# Shaping a Minibinder for a HIRAN Domain

The target is a HIRAN domain-containing protein from Azonexaceae, possibly just one domain of it.

Target sequence: MPELAFFILRCALAGSQYHALAEVGAEMAAGDRLELQREATNRHDPEAVAVLWRGQRIGYLPRTLNRPLAEALDEGIALHARITSLHLAATPWQRLELTVYAAL

The binder is a helical miniprotein of 73 residues.

Starting sequence: DEEDEEDEEEEEELLKEFEEAVELAKEISSPIGRIVRLMEKAYDKASKHDPELKREILRNYLKFAKIMKKILQ

This is the structural model for those sequences.
């Protein structure tokens, strides 16, 4: 059964300088699947959505865009992401772009 | 100025196509309806922050509209 996945938005990964991206980035490639994990208990951002690559946190969805995605996860909508582009030598906010999809 | 007017006309057309797809999707099911509402909220957020992202979102929503029309036939 082919899974239907619907484009929601594209964004830069936020906060990568504080997480595992530097450690695992050499193993990553455009097209790789990313998991989105709701962090409703995050004291600094109650709408936080963590981005994981193979179980390792590499950053967060940007605060300017994350509210509708956080709400969707809270409602049980299946979201995932994929790496759109990867530029590990760039400044932190330019290192990774991802695309968020909703699946049925 | 001419490029700006062309961009605004394209955005208006894409938004119209998306709104038609939204009405169509409301007839399908609750799960698809929730995804459509997410799309609207994401568009609203993007439109406040990034004009290029806004246009990219609308173009992808046109692809969604085409899929929905195909499914309903």
């Amino acid at each position: 059964m082919p899974e239907l996945a619907f484009f929601i938005l594209r964004c830069a990964l936020a906060g990568s300088q504080y997480h595992a991206l530097a450690e695992v980035g050499a193993e990553m490639a455009a097209g790789d699947r990313l998991e989105l994990q709701r962090e409703a208990t995050n004291r600094h951002d109650p709408e936080a959505v963590a981005v994981l690559w193979r179980g390792q946190r590499i950053g967060y969805l940007p605060r300017t865009l994350n509210r509708p995605l956080a709400e969707a996860l809270d409602e049980g909508i299946a979201l995932h992401a994929r790496i759109t582009s990867l530029h590990l030598a760039a400044t932190p906010w330019q290192r990774l772009e991802l695309t968020v999809y909703a699946a049925l | 100025d001419e490029e700006d007017e062309e961009d605004e006309e394209e955005e208006e057309e894409l938004l119209k196509e998306f709104e038609e797809a939204v009405e169509l999707a409301k007839e399908i099911s609750s799960p698809i309806g929730r995804i459509v509402r997410l799309m609207e909220k994401a568009y609203d957020k993007a439109s406040k922050h990034d004009p290029e992202l806004k246009r990219e979102i609308l173009r992808n929503y046109l692809k969604f509209a085409k899929i929905m029309k195909k499914i309903l036939q």

The site on the target combines a strand carrying Phe6, Phe7, Ile8, Leu9 and Arg10, a helix carrying Pro68, Leu69 and Ala72, and loop residues such as Leu65, Ile77 and Leu104. The binder faces it with helices 2 and 3.

Every structure and every shift in binding here comes from computation, and none has been checked by experiment. Each mutant is compared with the parent sequence, the best design up to that point. All substitutions are in the binder.

## 1. Ala42Asn and Asn60Tyr

Binder Ala42, on helix 2, only grazes target Ile8, Leu9 and Pro68, while Asn60, on helix 3, rests against target Phe7. Will an amide and an aromatic ring suit these places?

Predicted affinity decreases. Asn42 hydrogen-bonds to the backbone of target Ile8, and Tyr60 to target Arg10, but binder Leu53 and Ile57 lose their contacts with target Arg10 and Phe7, respectively. The new bonds may not repay the disturbed packing.

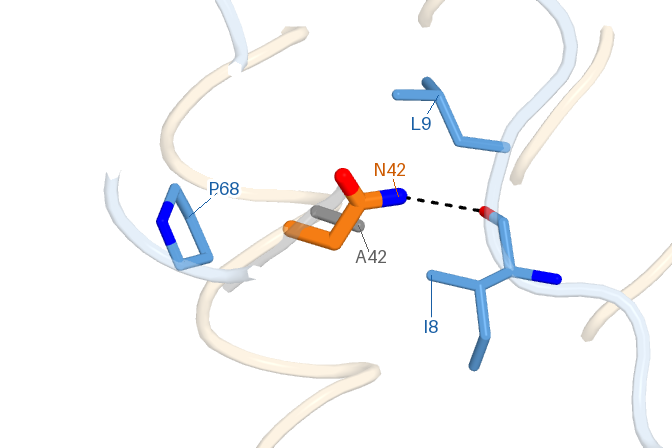
Ala42Asn, with the old side chain in gray, the new one in orange, and target Ile8, Leu9 and Pro68 in blue. Here and below, any dashes link polar atoms that lie close in one sampled model; the text goes by what most predictions agree on, which may be fewer bonds.

## 2. Arg34Tyr and Met39Phe

On helix 2, Arg34 lies against target Ile77 and Met39 against target Phe6. What happens when both flexible chains become aromatic?

Predicted affinity decreases sharply, and the mutant cannot be placed reliably on the target. Rigid rings may fit less easily here, though there are no trustworthy contacts to show it.

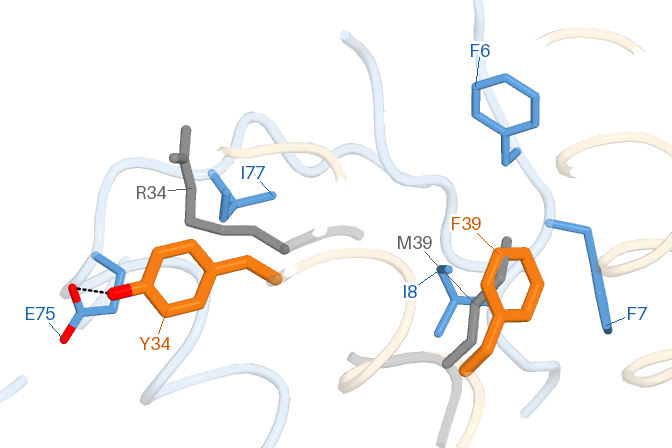
Met39Phe and Arg34Tyr beside target Phe6, Phe7, Ile8, Glu75 and Ile77.

## 3. Ala42Trp and Leu53Tyr

Binder Ala42 sits at the edge of contact with the target strand, and Leu53 touches target Arg10 and Leu65. Is there room for two large rings?

There is a large decrease in predicted affinity, with no dependable binding geometry. Tryptophan may be too bulky for the space between the target's strand and helix, but the tyrosine could also be responsible.

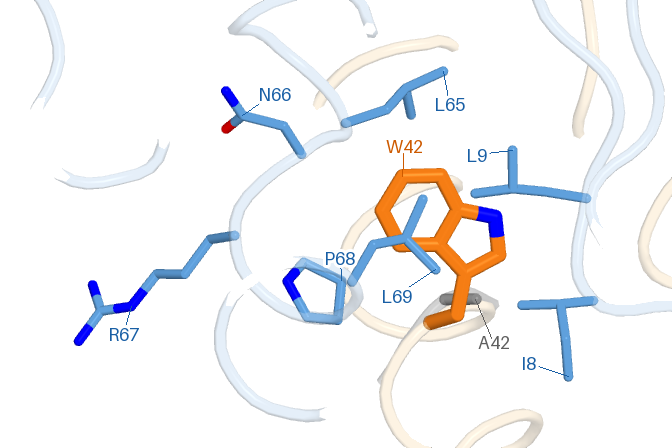
Ala42Trp, overlaid on the parent's pose, near target Ile8, Leu9, Leu65, Pro68 and Leu69.

## 4. Asn60Gly and Tyr61Gln

Binder Asn60 touches target Phe7, whereas its neighbor Tyr61 has no lasting target contact. What comes of removing the first side chain and making the second a glutamine?

Predicted affinity increases, and this mutant becomes the parent sequence. The contacts do not explain why: Gly60 only brushes target Phe7, Gln61 finds no steady partner, and binder Ile35 loses target Phe6. Less bulk might let helix 3 settle more comfortably.

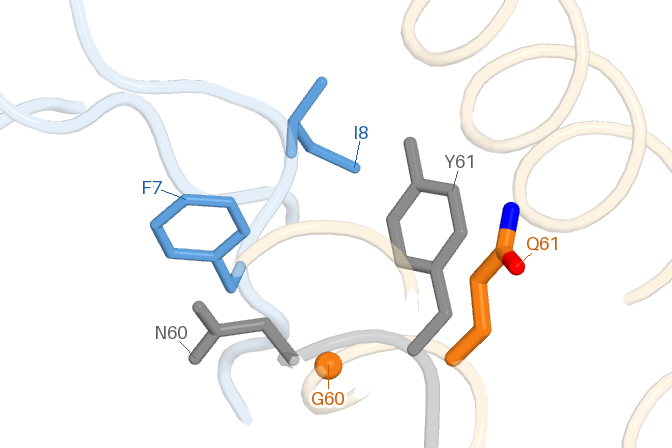
Asn60Gly and Tyr61Gln beside target Phe7 and Ile8.

## 5. Ile57Met and Phe64Tyr

Along helix 3, Ile57 meets target Phe7 and Phe64 meets target Phe6. Do a longer chain and an added hydroxyl help?

The result is a decrease in predicted affinity. Both residues keep their partners, Met57 also reaches target Leu9, and Tyr64 hydrogen-bonds to the backbone of target Ala5. However, binder Arg34 leaves target Ile77 and Glu56 leaves target Phe7. With gains as well as losses, the contacts offer no clear cause.

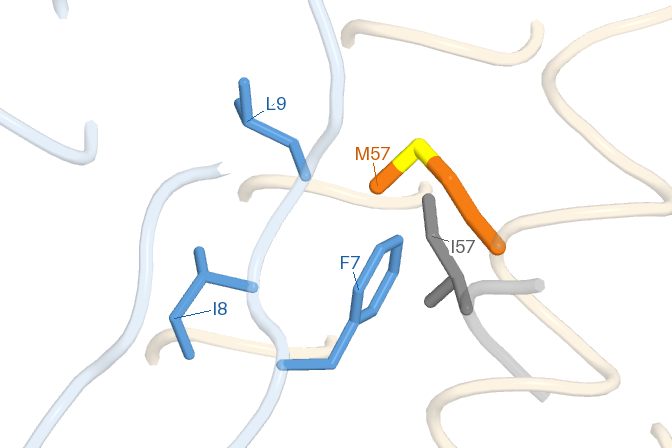
Ile57Met with target Phe7, Ile8 and Leu9.

## 6. Leu38Met and Ile57His

Binder Leu38 nestles among target Ile8, Pro68 and Ala72, and Ile57 leans on target Phe7. Can methionine and histidine stand in for these branched hydrocarbons?

Predicted affinity decreases greatly, and the modelled complex is uncertain. Methionine may fill leucine's hollow less snugly, and histidine brings polar atoms to a greasy contact.

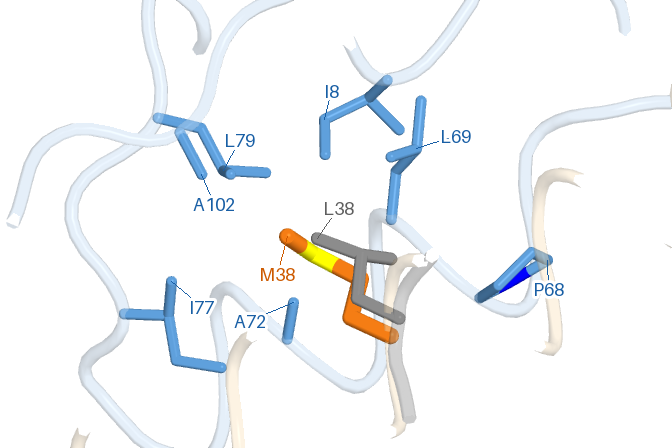
Leu38Met among target Ile8, Pro68, Leu69, Ala72 and their neighbors.

## 7. Glu56Gly and Ile57Val

Binder Glu56 forms a salt bridge with target Arg10 and, like Ile57, touches target Phe7. What if both are trimmed?

A steep decrease in predicted affinity follows. Val57 still touches target Phe7 and adds Leu9, but Gly56 cannot form the salt bridge. That loss is a likely cause, and glycine may also loosen the helix.

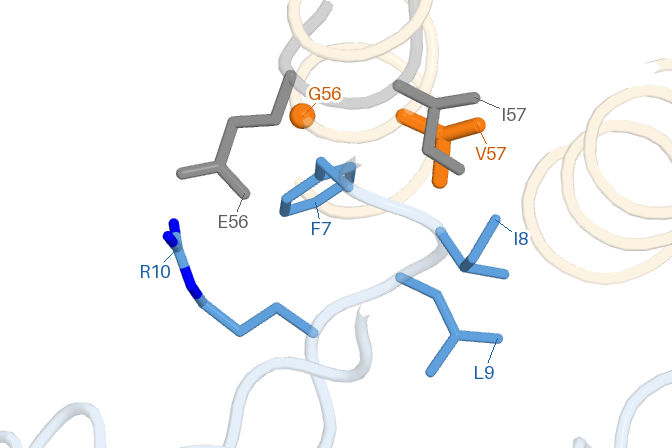
Ile57Val and Glu56Gly along target Phe7, Ile8, Leu9 and Arg10.

## 8. Lys45Ala and Leu53Phe

Binder Lys45 lies across target Pro68, and Leu53 against target Arg10. How does the design respond to shrinking one and enlarging the other?

Its predicted affinity decreases markedly. Ala45 hardly reaches target Thr64, Leu65 or Pro68, while Phe53 stays on target Arg10. Lysine's long hydrocarbon stem may provide useful packing, although the new ring could carry its own cost.

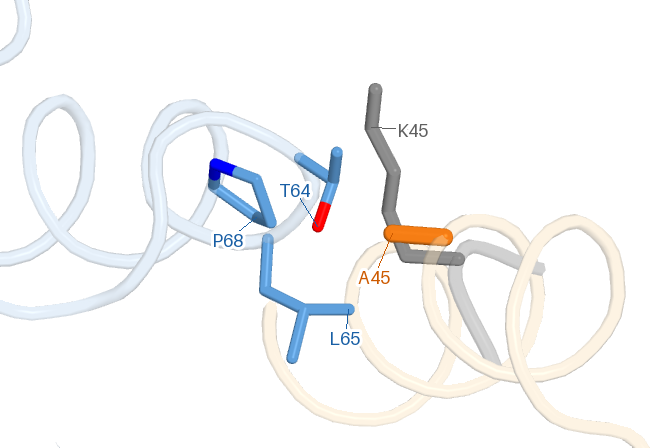
Lys45Ala near target Thr64, Leu65 and Pro68.

## 9. Leu53Phe and Glu56Asp

Both binder residues contact target Arg10, and Glu56 also touches target Phe7. Is it enough to keep one hydrophobic and the other acidic?

No: predicted affinity decreases sharply. Phe53 still touches target Arg10 and Asp56 retains the salt bridge, but the shorter acid no longer lies along target Phe7 and Arg10. Reach and shape may matter alongside charge.

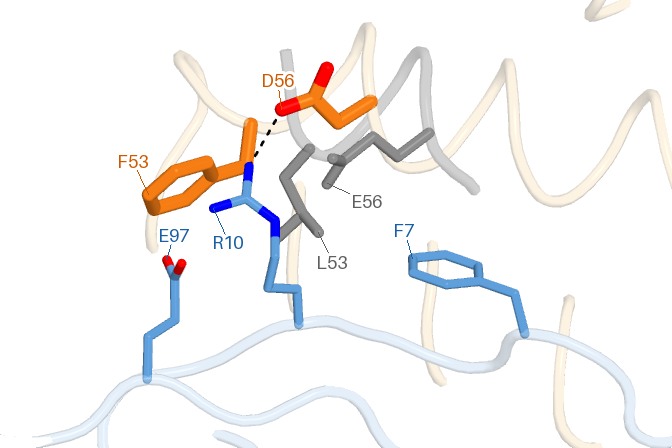
Glu56Asp and Leu53Phe with target Phe7, Arg10 and Glu97.

## 10. Phe64Leu and Met68Glu

Binder Phe64 and Met68 both cover target Phe6. What do a smaller hydrophobic residue and an acid do there?

They bring a large decrease in predicted affinity, despite added contacts from helix 2. Leu64 stays on target Phe6, but Glu68 has no stable contact with the target. Losing methionine's nonpolar cover is a plausible cause.

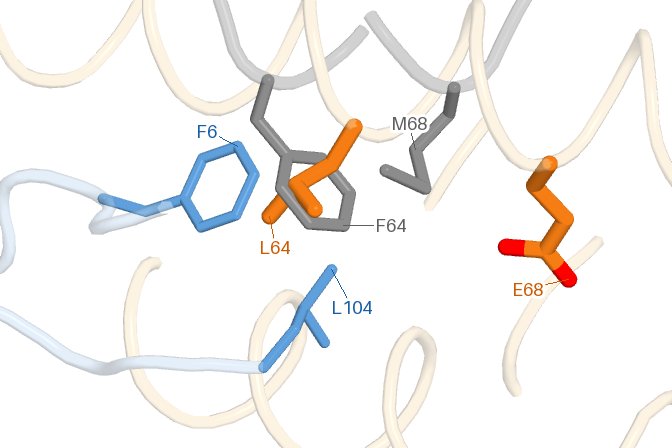
Phe64Leu and Met68Glu beside target Phe6 and Leu104.

## 11. Leu53Asp and Glu56Trp

Target Arg10 receives nonpolar contact from binder Leu53 and a salt bridge from Glu56. Can the acid move to position 53 while tryptophan takes position 56?

Predicted affinity decreases steeply, and no convincing arrangement emerges. The relocated acid probably cannot reproduce glutamate's pairing, and aspartate is also a poor helix former.

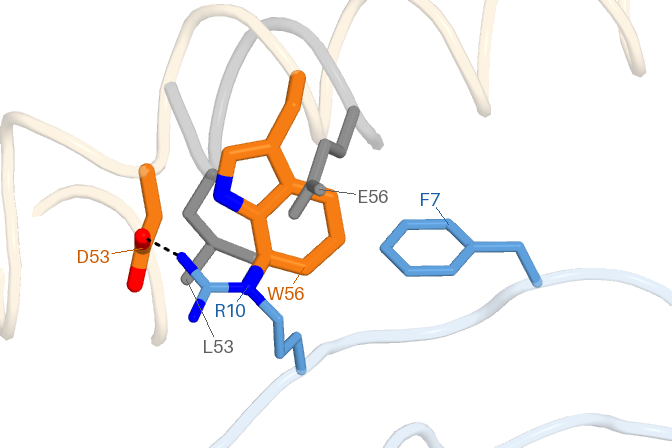
Glu56Trp and Leu53Asp near target Phe7 and Arg10.

## 12. Leu38Phe and Glu56Asp

Binder Leu38 occupies the hollow by target Ile8, Pro68 and Ala72, while Glu56 pairs with target Arg10. How do a larger plug and a shorter acid fare?

The decrease in predicted affinity is large, and the binder's position is left in doubt. Phenylalanine may overfill the hollow, but Glu56Asp also appears in mutant 9, so the ring cannot be singled out.

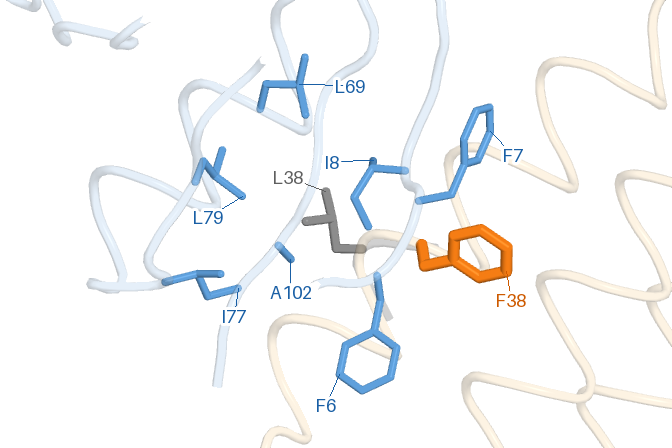
Leu38Phe, superimposed on the parent's pose, among target Phe6, Ile8, Leu69, Ile77, Leu79 and Ala102.

## 13. Ala25Leu and Phe64Asp

Ala25, on helix 1, makes no persistent target contact, and Phe64 sits against target Phe6. What follows when the alanine grows and the ring gives way to a small acid?

Predicted affinity increases, and both substitutions join the parent sequence. Asp64 still touches target Phe6 and hydrogen-bonds to the backbone of target Phe7. Helix 2 contacts shift too: Ile35 regains target Phe6 as Met39 loses it, and Ala42 gains target Leu9.

A carboxylate can accept a hydrogen bond from an exposed backbone NH, which may anchor helix 3 to the strand. Leu25 has no steady target contact, but it could contribute by supporting the binder's fold.

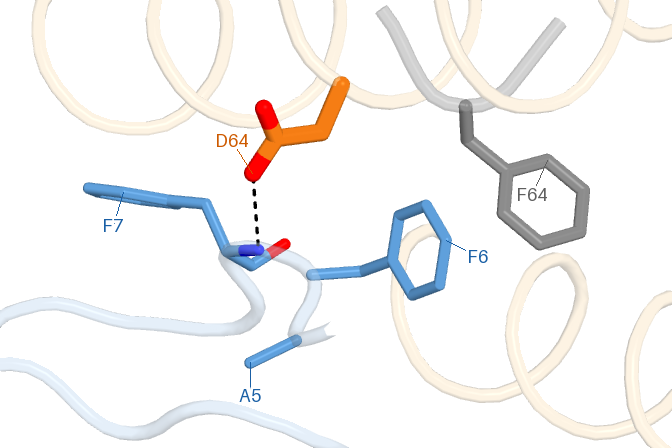
Phe64Asp alongside target Ala5, Phe6 and Phe7.

## 14. Glu56Lys and Asp64Ser

Binder Glu56 pairs with target Arg10 but also lies near the negative target Glu97. Binder Asp64 holds the backbone of target Phe7. Would lysine and serine be a better match?

Predicted affinity decreases greatly, with no reliable model of the complex. Repulsion from target Arg10 may outweigh any attraction to Glu97, and serine may not sustain the backbone bond.

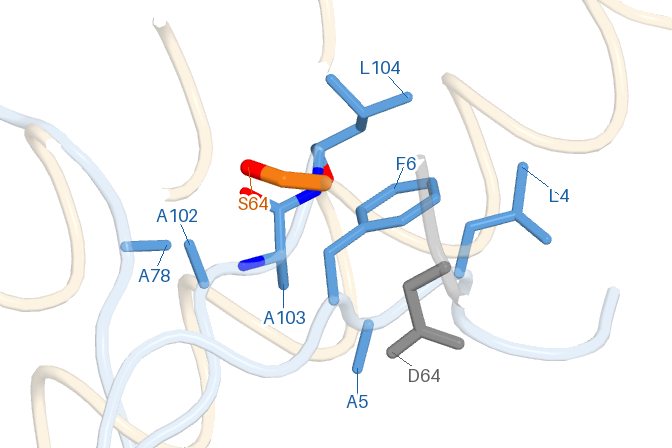
Asp64Ser, overlaid on the parent's pose, near target Leu4, Ala5, Phe6 and Leu104.

## 15. Ser30Pro and Met39Ala

Early in helix 2, Ser30 has no regular target partner, and Met39 now only skims target Phe6, Phe7 and Ile8. What is the effect of proline and alanine?

An increase in predicted affinity makes this the new parent sequence. Ala39 and Ala65 of the binder now touch target Phe6, and binder Met68 reaches target Leu104. The smaller side chain may allow a closer fit. Pro30 gains no steady contact, though it might stiffen the start of the helix.

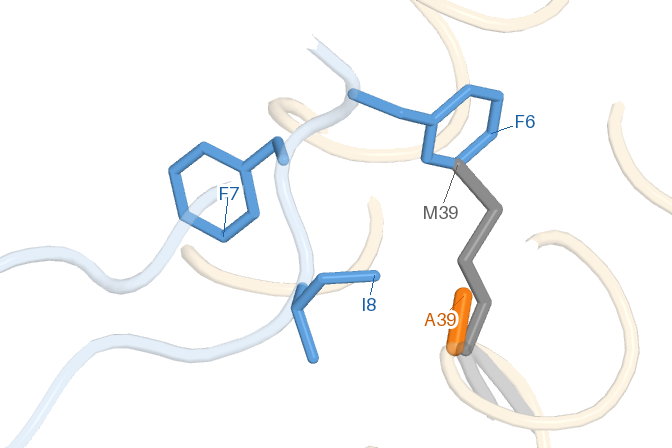
Met39Ala facing target Phe6, Phe7 and Ile8.

## 16. Glu56Asp and Ala65Gly

Binder Glu56 bridges to target Arg10, and Ala65 rests on target Phe6. Does one carbon fewer in each matter?

It does, for predicted affinity decreases sharply. Asp56 loses the salt bridge, and Gly65 scarcely reaches target Phe6. A salt bridge gained between binder Lys41 and target Glu71 apparently cannot compensate.

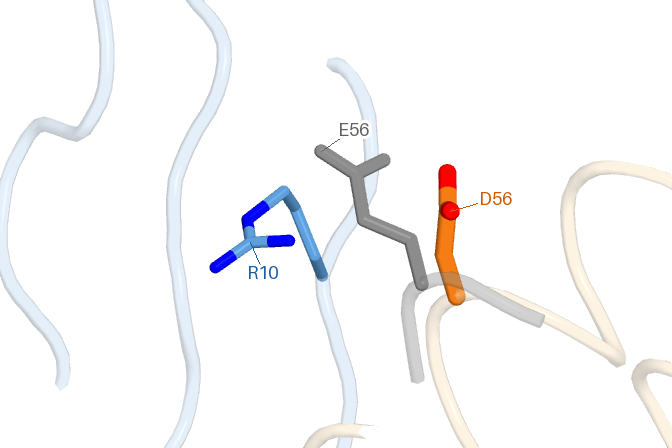
Glu56Asp with target Arg10.

## 17. Ala65Gly and Ile71Ala

Binder Ala65 touches target Phe6, while Ile71 has only a glancing contact with target Leu4. Can these two be pared back if Glu56 is left intact?

Again predicted affinity decreases by a wide margin. Gly65 and Ala71 make only faint contact with those partners, and binder Ala42 loses target Ile8. Since mutant 16 shares Ala65Gly, alanine's methyl group may matter for packing or helix stability, though neither mutant isolates it.

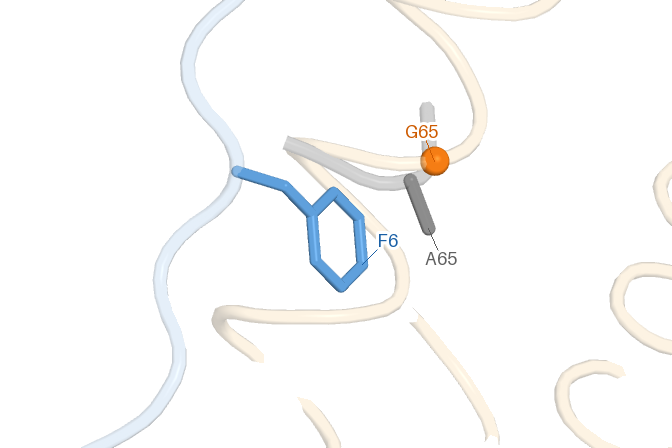
Ala65Gly next to target Phe6.

## 18. Ala42Met and Lys45Ala

Binder Ala42 now contacts target Ile8 and Leu9, and Lys45 contacts target Pro68. What if bulk shifts from position 45 to position 42?

Predicted affinity decreases. Met42 extends to target Leu65, Pro68 and Leu69, and Ala45 still touches target Pro68. Yet binder Leu38 loses target Leu69 and Ile57 loses target Phe7, so the local gain may come at the expense of the wider fit.

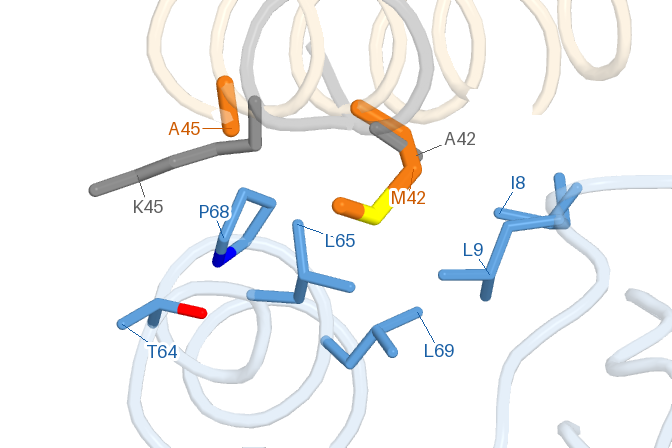
Ala42Met and Lys45Ala among target Ile8, Leu9, Thr64, Leu65, Pro68 and Leu69.

## 19. Pro31Lys and Ala42Met

Binder Pro31 has no consistent target contact, and Ala42 sits on target Ile8 and Leu9. How does methionine fare with Lys45 retained and another lysine at position 31?

Predicted affinity is essentially unchanged, so the parent sequence stays. Met42 makes the same broad contacts as before, Lys31 hydrogen-bonds to the backbone of target Leu104, and binder Ala46 reaches target Leu9. Extra contacts evidently need not raise predicted affinity. The comparison hints that Lys45Ala is the liability in mutant 18, unless Lys31 is offsetting a cost of methionine here.

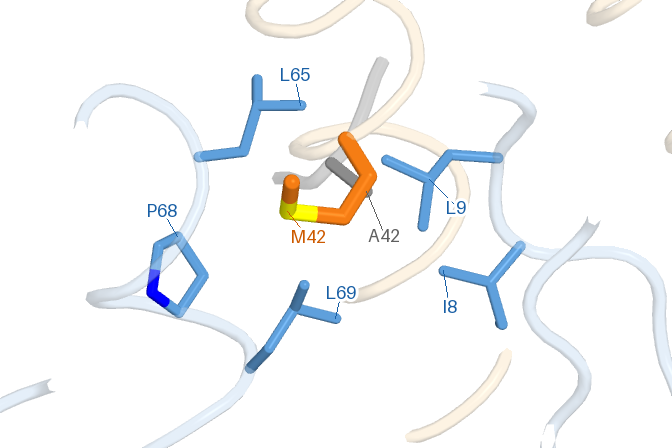
Ala42Met with target Ile8, Leu9, Leu65, Pro68 and Leu69.

## What the target asks of a binder

The best design is mutant 15, which carries Ala25Leu, Ser30Pro, Met39Ala, Asn60Gly, Tyr61Gln and Phe64Asp. Its predicted affinity is far above that of the starting design, and its interface is modelled with confidence.

Final sequence: DEEDEEDEEEEEELLKEFEEAVELLKEISPPIGRIVRLAEKAYDKASKHDPELKREILRGQLKDAKIMKKILQ

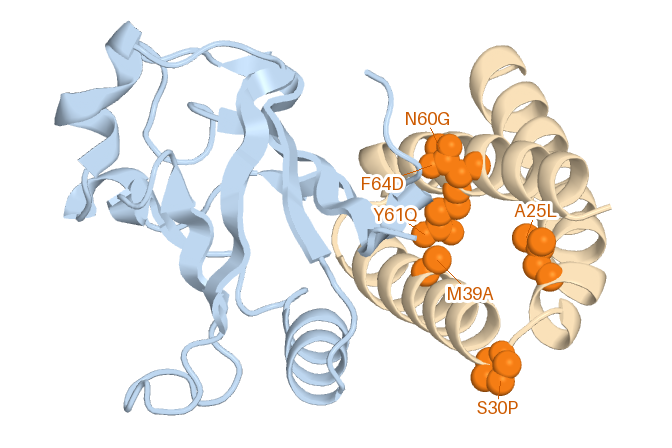
The whole final complex, with the target pale blue, the binder pale orange, and side chains that differ from the start as orange spheres.

The predictions favor a close nonpolar fit over the target's strand and neighboring helix. Binder Ile35, Ala39, Ala65 and Met68 surround target Phe6, mixing small side chains with longer hydrophobic ones. Leu38 fills the hollow formed by target Ile8, Pro68, Leu69 and Ala72. Ile57 covers target Phe7, Lys45 lies across target Pro68, and alanine suffices at position 42.

They also favor well-placed polar groups on helix 3. Glu56 has the charge and length to pair with target Arg10, while Gln61 and Asp64 hydrogen-bond to the backbones of target Ile8 and Phe7, respectively, in the final model.

The predictions disfavor replacing Glu56, even with aspartate, or exchanging Leu38, Leu53 or Ile57. The same goes for aromatic rings at positions 39 and 42, alanine at 45, glycine at 65 and an acid at 68. Because the substitutions come in pairs, each of these preferences is an inference. Together they point to a binder that fits closely against the strand, bonds to its backbone and keeps a glutamate within reach of target Arg10.